# Reading an antibody interface on FliJ

The surface this antibody Fv covers is helical, with aromatic and other hydrophobic side chains alongside stretches rich in charge. It belongs to the flagellar FliJ protein from Clonostachys, and the sequence shown may be one domain of it. No experiments lie behind what follows: structures and binding outcomes alike are computed predictions.

Target sequence: MDGINELVLRMKRIKDQQETLRSVRNGLRERRDQKYRQMEAAETAFTRVWRGQYTEAQRDSEEGREFKSAAVKSYMDVWEEIKKFDRQIAQLDEQISDEEAKQRDAQLALWDEHDQKRL

Starting Fv: VH: EVQLVQSGAEVKKPGASVKVSCKASGYDLIFSNIHWVRQAPGQGLEWIGGIFLVIGKTFYRRKFQGRVTMTADTSTSTVYMELSSLRSEDTAVYYCARGHPRSPFGLAYWGQGTLVTVSS VL: DVQVTQSPSSLSASVGDRVTITCRSSQSLPRSSSSFQTSWYLHKPGKAPQLLIYENDRRASGVPDRFSGSGSGTDFTLTISSLQPEDFATYYCQQNYYNTATFGQGTKVEIK

Here is the predicted structure of the unmutated complex.
Amino acid sequence: MDGINELVLRMKRIKDQQETLRSVRNGLRERRDQKYRQMEAAETAFTRVWRGQYTEAQRDSEEGREFKSAAVKSYMDVWEEIKKFDRQIAQLDEQISDEEAKQRDAQLALWDEHDQKRL
Amino acid sequence: EVQLVQSGAEVKKPGASVKVSCKASGYDLIFSNIHWVRQAPGQGLEWIGGIFLVIGKTFYRRKFQGRVTMTADTSTSTVYMELSSLRSEDTAVYYCARGHPRSPFGLAYWGQGTLVTVSS
Amino acid sequence: DVQVTQSPSSLSASVGDRVTITCRSSQSLPRSSSSFQTSWYLHKPGKAPQLLIYENDRRASGVPDRFSGSGSGTDFTLTISSLQPEDFATYYCQQNYYNTATFGQGTKVEIK
């Protein structure tokens, strides 16, 4: 088997793997961004009620404390989902970086093979 | 609109402590992370630490570990930074800043700064 | 805590020039984008710092699109594509390493 042909096929496989990993990582990044938008909307909605509808006495009441506690819990649940996406994205970024190193090694080997075929 | 209002300038002697306040206007701090950054005369910005209110955690730059304490009073929407064992090198403008929701260390909103002068 | 070095420490430029500032970590950093991020700030005397770029390459609200961030690994770059009169200031990068942060020493951009 021609050494240049083997290197070209290896580089194609590495490139295809990179594209797959990036597609999955970008999908996770989009889902994480949707969760951030959900958190921002929840904070806005809380502020409208808390600042705009409650008096200071109502905010200090049992009803006010329960309302705030529920908002914090809802926010923390979304925040934990974001952290799960962050970990998955980090793992994929690490895999992508490993594939980029393989691609550089294969490119260097291909250049070396071409030089060896010159006089 | 997010606004952070800090306490006024302070003059202290070496060895004393200072406590700077940072009050949020128009919102509750519970969903915030608040950072403290200082700038000494002729120097660059220096991150001191931060308090992440939702998780109830504080993080300090190692250089300040043991001398700095950050606390919050959510009922008054106020964060405090206390720096002890003051030296002349601690003379600086001290800023509080709120991190961006999507990037907690991207400091999007800043207080006006508090000058702390340490002199004998 | 991570050490962060900016370069250059100062530069002189004319209105319309392209300006590039580099921010480098002195240590090998994790590959995770969520545990390590770069932000960029503009600071003028007598004013609070202004966030320009967060999460490595995202512009803050109200920041003109002549400002851009880029980079990977340990090297990150702020580019001002066409310098304007209001852009003469000191610029800082800031990098977090998990739950702590470090500012670069700053880059003063002066009128030529």
């Amino acid at each position: 088997m021609d050494g240049i042909n083997e290197l070209v096929l290896r580089m194609k496989r590495i490139k295809d793997q990179q594209e797959t990993l990036r597609s999955v990582r970008n999908g996770l990044r989009e889902r994480r961004d949707q969760k951030y938008r959900q958190m921002e909307a929840a904070e806005t909605a809380f502020t409208r009620v808390w600042r705009g509808q409650y008096t200071e006495a109502q905010r200090d009441s049992e009803e006010g404390r329960e309302f705030k506690s529920a908002a914090v819990k809802s926010y923390m649940d979304v925040w934990e989902e974001i952290k799960k996406f962050d970990r998955q994205i980090a793992q994929l970024d690490e895999q992508i970086s490993d594939e980029e190193a393989k691609q550089r090694d294969a490119q260097l080997a291909l250049w070396d093979e071409h030089d060896q075929k010159r006089l | 609109e997010v606004q952070l209002v800090q306490s006024g300038a302070e003059v202290k002697k070496p060895g004393a402590s200072v406590k700077v306040s940072c009050k949020a206007s128009g919102y509750d701090l519970i969903f915030s992370n608040i950072h403290w950054v200082r700038q000494a005369p002729g120097q660059g910005l220096e991150w001191i630490g931060g308090i992440f209110l939702v998780i109830g955690k504080t993080f300090y730059r190692r250089k300040f570990q043991g001398r700095v304490t950050m606390t919050a009073d959510t009922s008054t929407s106020t964060v405090y930074m206390e720096l002890s064992s003051l030296r002349s090198e601690d003379t600086a403008v001290y800023y509080c800043a709120r991190g961006h929701p999507r990037s907690p260390f991207g400091l999007a909103y800043w207080g006006q700064g508090t000058l702390v002068t340490v002199s004998s | 805590d991570v050490q962060v070095t900016q370069s250059p420490s100062s530069l002189s430029a004319s209105v319309g020039d392209r300006v590039t500032i580099t921010c480098r970590s002195s240590q090998s950093l994790p590959r995770s984008s969520s545990s390590f991020q770069t932000s960029w700030y503009l600071h003028k005397p007598g004013k609070a710092p202004q966030l320009l770029i967060y999460e490595n390459d995202r512009r803050a609200s109200g920041v003109p699109d002549r400002f851009s961030g880029s980079g990977s690994g340990t090297d990150f770059t702020l580019t001002i594509s066409s310098l304007q009169p209001e852009d003469f200031a000191t610029y800082y990068c800031q990098q977090n390493y998990y739950n702590t942060a470090t500012f670069g020493q700053g880059t003063k951009v002066e009128i030529k």

HC and LC mark the binder's heavy and light chains, each numbered sequentially rather than by an antibody scheme. Every variant is made from, and compared with, the incumbent, meaning the best design so far.

## The heavy-chain loops and CDR-L1

Problem: Is HC D28R + HC V54E + LC S32Q likely to be harmful to binding?

Solution: Yes, it is predicted to be harmful, and the starting design remains the incumbent. There, HC Val54 rests against target Tyr75 and Met76, HC Asp28 grazes target Phe46 and Trp50, and LC Ser32 grazes target Ala90. The variant cannot be placed reliably. A charged glutamate plausibly suits valine's hydrophobic neighbours poorly, but no substitution is isolated.

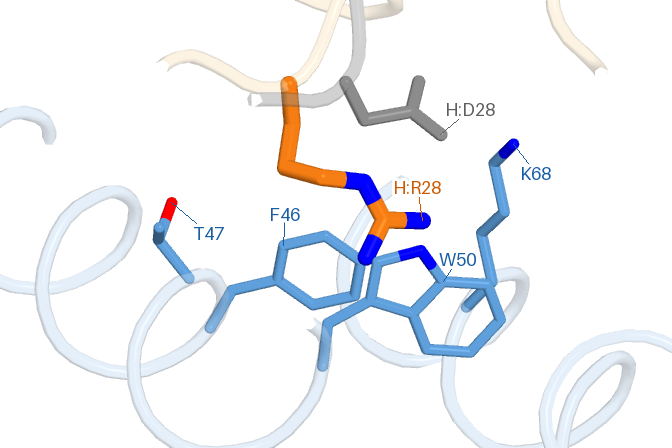
HC D28R is overlaid on the earlier pose near target Phe46, Thr47, Trp50 and Lys68, with the old side chain gray, the new one orange and target residues blue. Here and below, any dashes link polar atoms that lie close in one sampled model; the text counts only contacts that most of the models share.

Problem: What's the predicted binding outcome of HC R102H + LC P30K?

Solution: A large improvement, and both substitutions carry forward. In CDR-H3, Arg102 lies against target Tyr36 and forms a salt bridge with Glu40. Histidine keeps the Tyr36 contact, hydrogen-bonds to target Asp33 and Glu40, and also packs against Asp33. Elsewhere, LC Glu55 settles against target Arg29, and LC Ser72 gains a hydrogen bond to target Glu100. LC position 30 has no consistent contact before or after, so the compact, hydrogen-bonding histidine ring seems the likelier contributor.

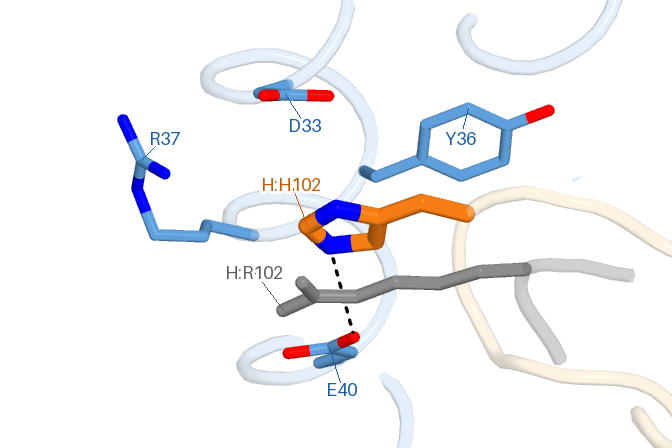
HC R102H is shown with target Asp33, Tyr36, Arg37 and Glu40.

## The light-chain loops and the aromatic patch

Problem: Tell me plainly whether LC R58Y is predicted to help or harm binding.

Solution: It harms predicted binding greatly, and the incumbent stays. Arg58 in CDR-L2 forms a salt bridge with target Asp33 and leans on Arg29, despite the nearby positive charges of target Arg29 and Arg32. With tyrosine, no dependable complex emerges. The salt bridge apparently matters more than relief from that repulsion.

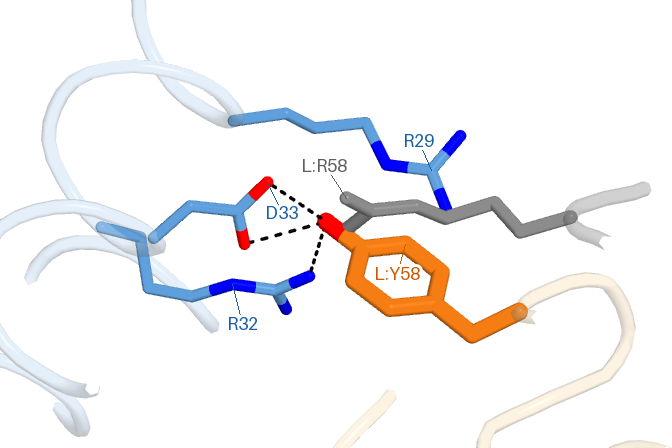
LC R58Y is shown with target Arg29, Arg32 and Asp33.

Problem: Is the HC I55R + LC R58S variant expected to keep, gain or lose binding?

Solution: It is expected to lose a great deal and is dropped. Serine cannot reproduce the salt bridge from LC Arg58 to target Asp33, and arginine puts a charge where HC Ile55 meets target Met76. Either could hurt, and the variant's placement is too uncertain to show new contacts.

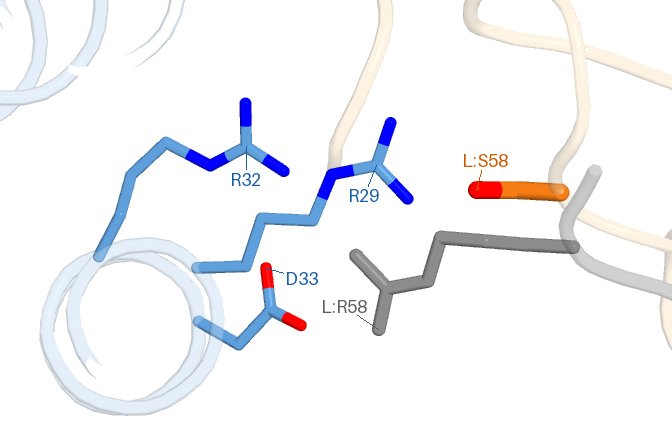
LC R58S is shown with target Arg29, Arg32 and Asp33.

Problem: Is LC S34K likely to be harmful to binding?

Solution: No, it is predicted to be neutral, so the incumbent stays. Serine and lysine at this CDR-L1 position both merely brush target Ala90, suggesting a peripheral site with room to spare.

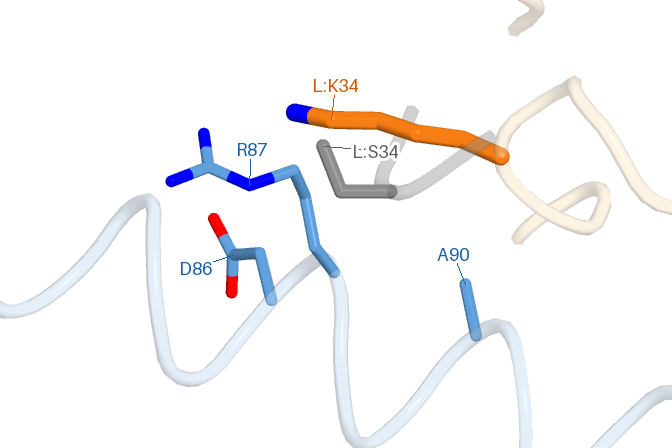
LC S34K is shown with target Asp86, Arg87 and Ala90.

Problem: What's the predicted binding outcome of HC F31P + LC S34D?

Solution: A reduction, and neither substitution is kept. Phe31 in CDR-H1 nestles among target Glu43, Phe46, Val72 and Tyr75, with a backbone hydrogen bond to Tyr75. Proline retains only the Glu43 contact. The binder shifts: HC Pro104 reaches target Tyr36, but the hydrogen bonds from HC His102 to target Glu40 and from LC Ser72 to target Glu100 disappear. LC Asp34 only skims target Arg87 and Ala90, so the missing aromatic ring is the more probable cause.

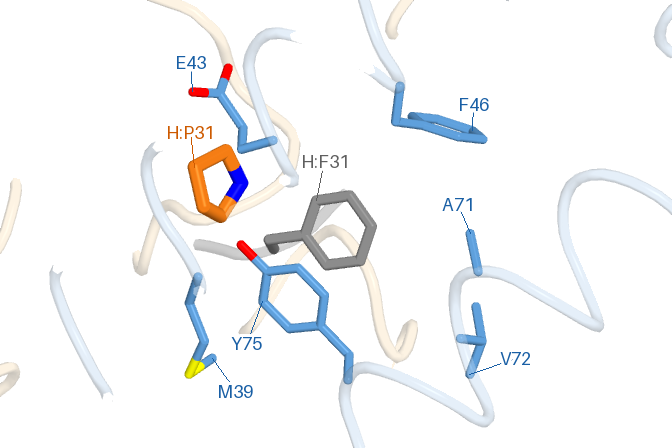
HC F31P is shown with target Glu43, Phe46, Val72 and Tyr75.

Problem: Tell me plainly whether HC F31W + LC S34K is predicted to help or harm binding.

Solution: Neither, really, and the incumbent stands. Tryptophan keeps phenylalanine's packing partners and adds target Ala71, but lacks the backbone hydrogen bond to Tyr75. LC Lys34 again just brushes target Ala90. The patch seems to accept a larger ring without rewarding it.

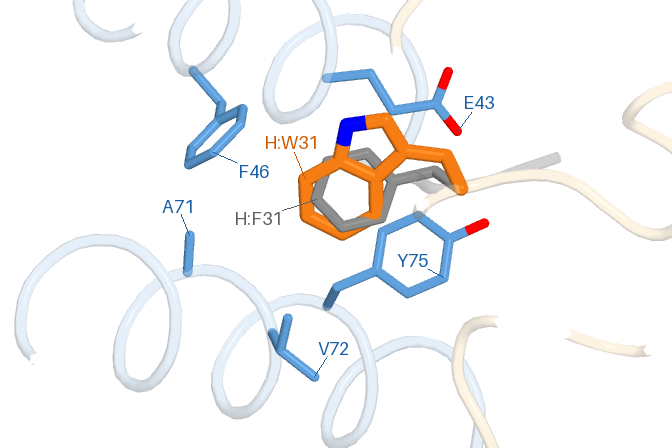
HC F31W is shown with target Glu43, Phe46, Ala71, Val72 and Tyr75.

Problem: Would you expect HC V54P + LC R58Y to keep, gain or lose binding?

Solution: A large loss is predicted, and the variant is discarded. It replaces both the CDR-H2 valine lying on target Tyr75 and Met76 and the LC arginine paired with target Asp33, and it finds no trustworthy binding position. Since LC R58Y alone is already very damaging, proline's own effect is unknown.

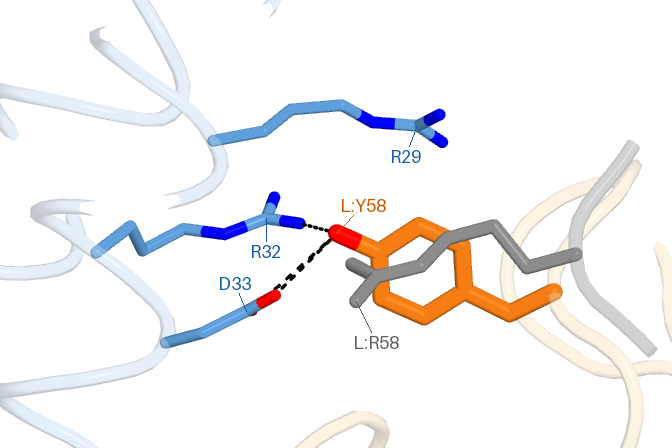
LC R58Y is shown beside target Arg29, Arg32 and Asp33.

Problem: Is LC D57E likely to be harmful to binding?

Solution: Yes, harm is predicted, so aspartate stays. Both acids at this CDR-L2 position form salt bridges with target Arg25 and Arg29. The contacts do not explain why the longer side chain fares worse.

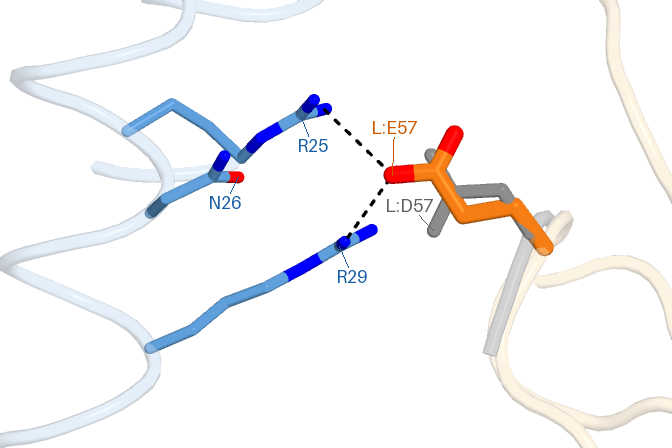
LC D57E is shown with target Arg25, Asn26 and Arg29.

## Around target Trp79, Asp86 and Arg32

Problem: What's the predicted binding outcome of HC N33H?

Solution: An improvement, making this variant the incumbent. Asn33 in CDR-H1 has no lasting target contact, whereas histidine lies against target Trp79. HC Pro104 now meets Trp79 too. The flat histidine ring probably offers the indole a better packing surface than a small amide does.

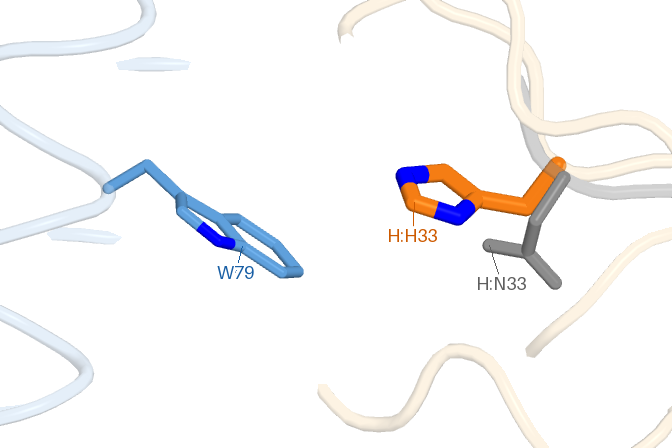
HC N33H is shown with target Trp79.

Problem: Tell me plainly whether HC K57E + LC S32L + LC Q37K is predicted to help or harm binding.

Solution: Neither, really, and none is retained. HC position 57 stays unengaged, and LC position 32 loses its faint contact with target Arg87 and Ala90. Unlike the uninvolved glutamine, LC Lys37 forms a salt bridge with target Asp86, but it also approaches the positive target Arg32. LC Lys30 gains packing with target Glu94 and a salt bridge to Asp98, and LC Ser35 hydrogen-bonds to target Asp93. Repulsion and the cost of shedding water may offset these additions.

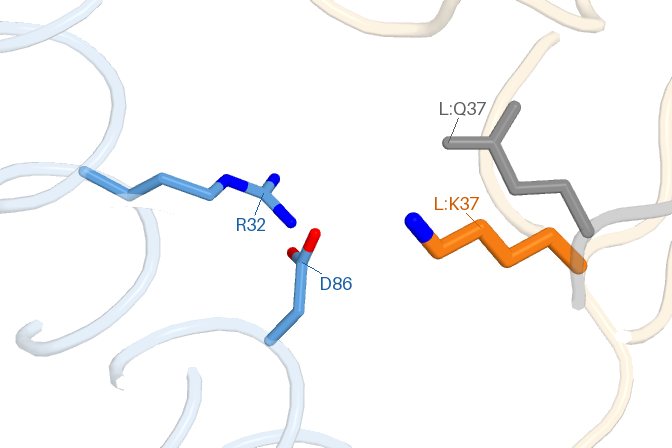
LC Q37K is shown with target Arg32 and Asp86.

Problem: Is HC H33L + HC P101F + LC E55K expected to keep, gain or lose binding?

Solution: It is expected to lose heavily, so the incumbent holds. LC Glu55 forms salt bridges with target Arg29 and Arg32, plus packing and a backbone hydrogen bond with Arg29. Lysine would presumably turn attraction into repulsion. However, HC His33 on target Trp79 and HC Pro101 on target Glu40 are replaced too, and no reliable complex is modelled, so blame cannot be assigned.

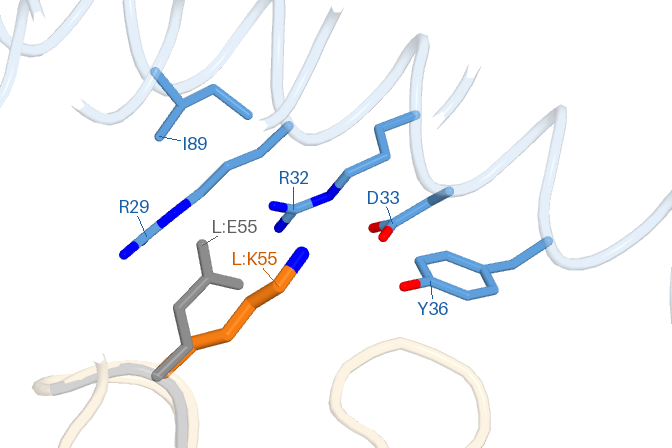
LC E55K is overlaid on the earlier pose near target Arg29, Arg32, Asp33, Tyr36 and Ile89.

Problem: Is LC S34A likely to be harmful to binding?

Solution: No, the prediction is neutral, and serine stays. In this incumbent, LC Ser34 sits against target Asp86. Alanine does the same, implying that the hydroxyl contributes little.

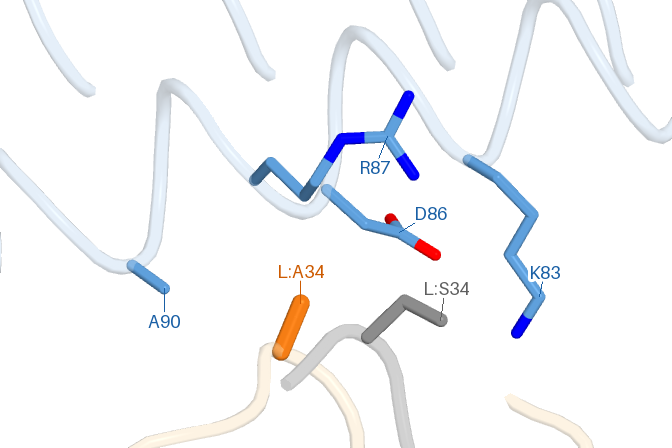
LC S34A is shown with target Lys83, Asp86, Arg87 and Ala90.

## CDR-H3 and CDR-H1

Problem: What's the predicted binding outcome of HC H102R + LC S32L?

Solution: A reduction, leaving the incumbent in place. Arginine keeps the contact with target Tyr36 and forms a salt bridge with Glu40, but gives up histidine's hold on target Asp33 and comes near the positive Arg37. LC position 32 merely loses a glancing contact with target Arg87 while still skimming Ala90. This again points toward histidine at HC position 102, although neither comparison isolates it.

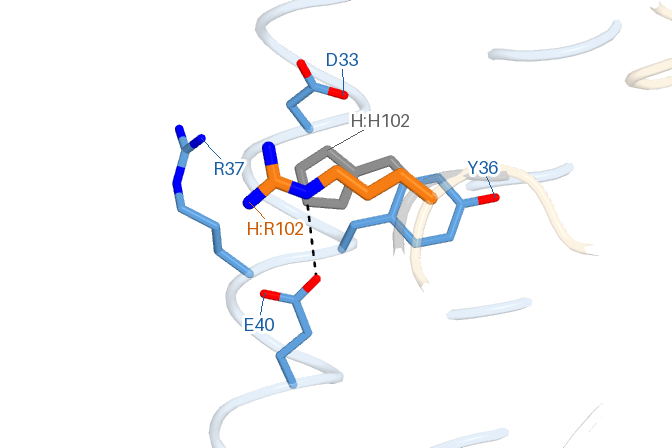
HC H102R is shown with target Asp33, Tyr36, Arg37 and Glu40.

Problem: Tell me plainly whether HC D28E + HC I30L + HC L53V is predicted to help or harm binding.

Solution: It helps predicted binding, and all three carry forward. HC Glu28 keeps aspartate's salt bridge to target Arg51, adding packing against target Glu43 and Phe46 and a backbone hydrogen bond to Glu43. HC Leu30, like isoleucine, touches target Phe46 and Lys68, while HC position 53 remains unengaged. HC Phe31 gains a backbone hydrogen bond to target Tyr75, and HC Phe52 meets target Tyr75 and Met76 as HC Val54 leaves Met76. Glutamate's longer reach may contribute, but the credit belongs to the set.

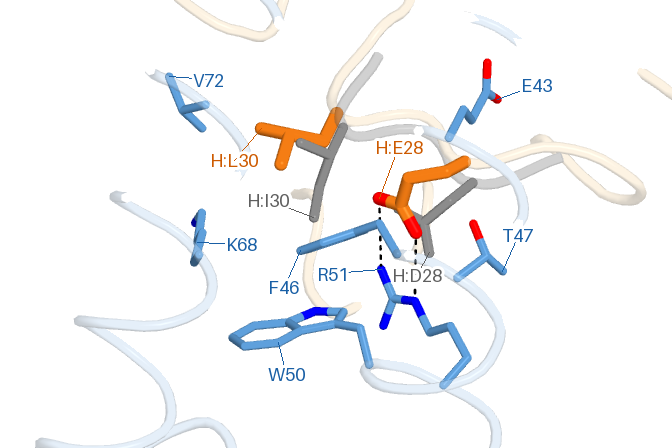
HC D28E + HC I30L is shown with target Glu43, Phe46, Arg51 and Lys68.

## The whole interface

The best design overall carries HC D28E + HC I30L + HC N33H + HC L53V + HC R102H + LC P30K. It is predicted to bind far better than the starting Fv, and its interface is modelled with confidence.

Final Fv: VH: EVQLVQSGAEVKKPGASVKVSCKASGYELLFSHIHWVRQAPGQGLEWIGGIFVVIGKTFYRRKFQGRVTMTADTSTSTVYMELSSLRSEDTAVYYCARGHPHSPFGLAYWGQGTLVTVSS VL: DVQVTQSPSSLSASVGDRVTITCRSSQSLKRSSSSFQTSWYLHKPGKAPQLLIYENDRRASGVPDRFSGSGSGTDFTLTISSLQPEDFATYYCQQNYYNTATFGQGTKVEIK

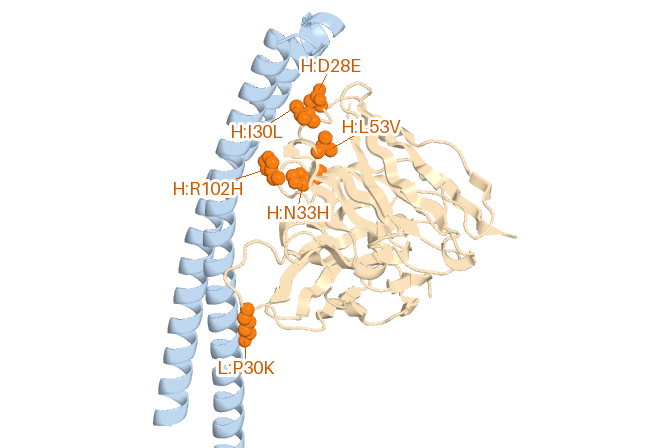
The final complex shows the target in pale blue, the binder in pale orange and side chains that differ from the start as orange spheres.

On the target's hydrophobic surface, the predictions favor an aromatic ring at HC position 31 against target Phe46 and Tyr75, and histidine at HC position 33 against target Trp79. Nonpolar HC Leu30, Phe52, Val54, Ile55 and Pro104 complete that packing.

On the charged surface, they favor closely matched partners: HC Glu28 for target Arg51, HC Arg98 for target Glu43, and HC His102 for target Asp33 and Glu40. In the light chain, they favor Glu55 facing target Arg29 and Arg32, the short Asp57 facing target Arg29, and Arg58 paired with target Asp33. LC position 34 tolerates serine, alanine or lysine.

The predictions argue most directly against removing LC Arg58 or lengthening LC Asp57. Combined variants also caution against reversing the charge of LC Glu55, putting proline at HC position 31, or introducing charge at HC positions 54 and 55. Extra polar contacts from CDR-L1 do not necessarily improve predicted binding.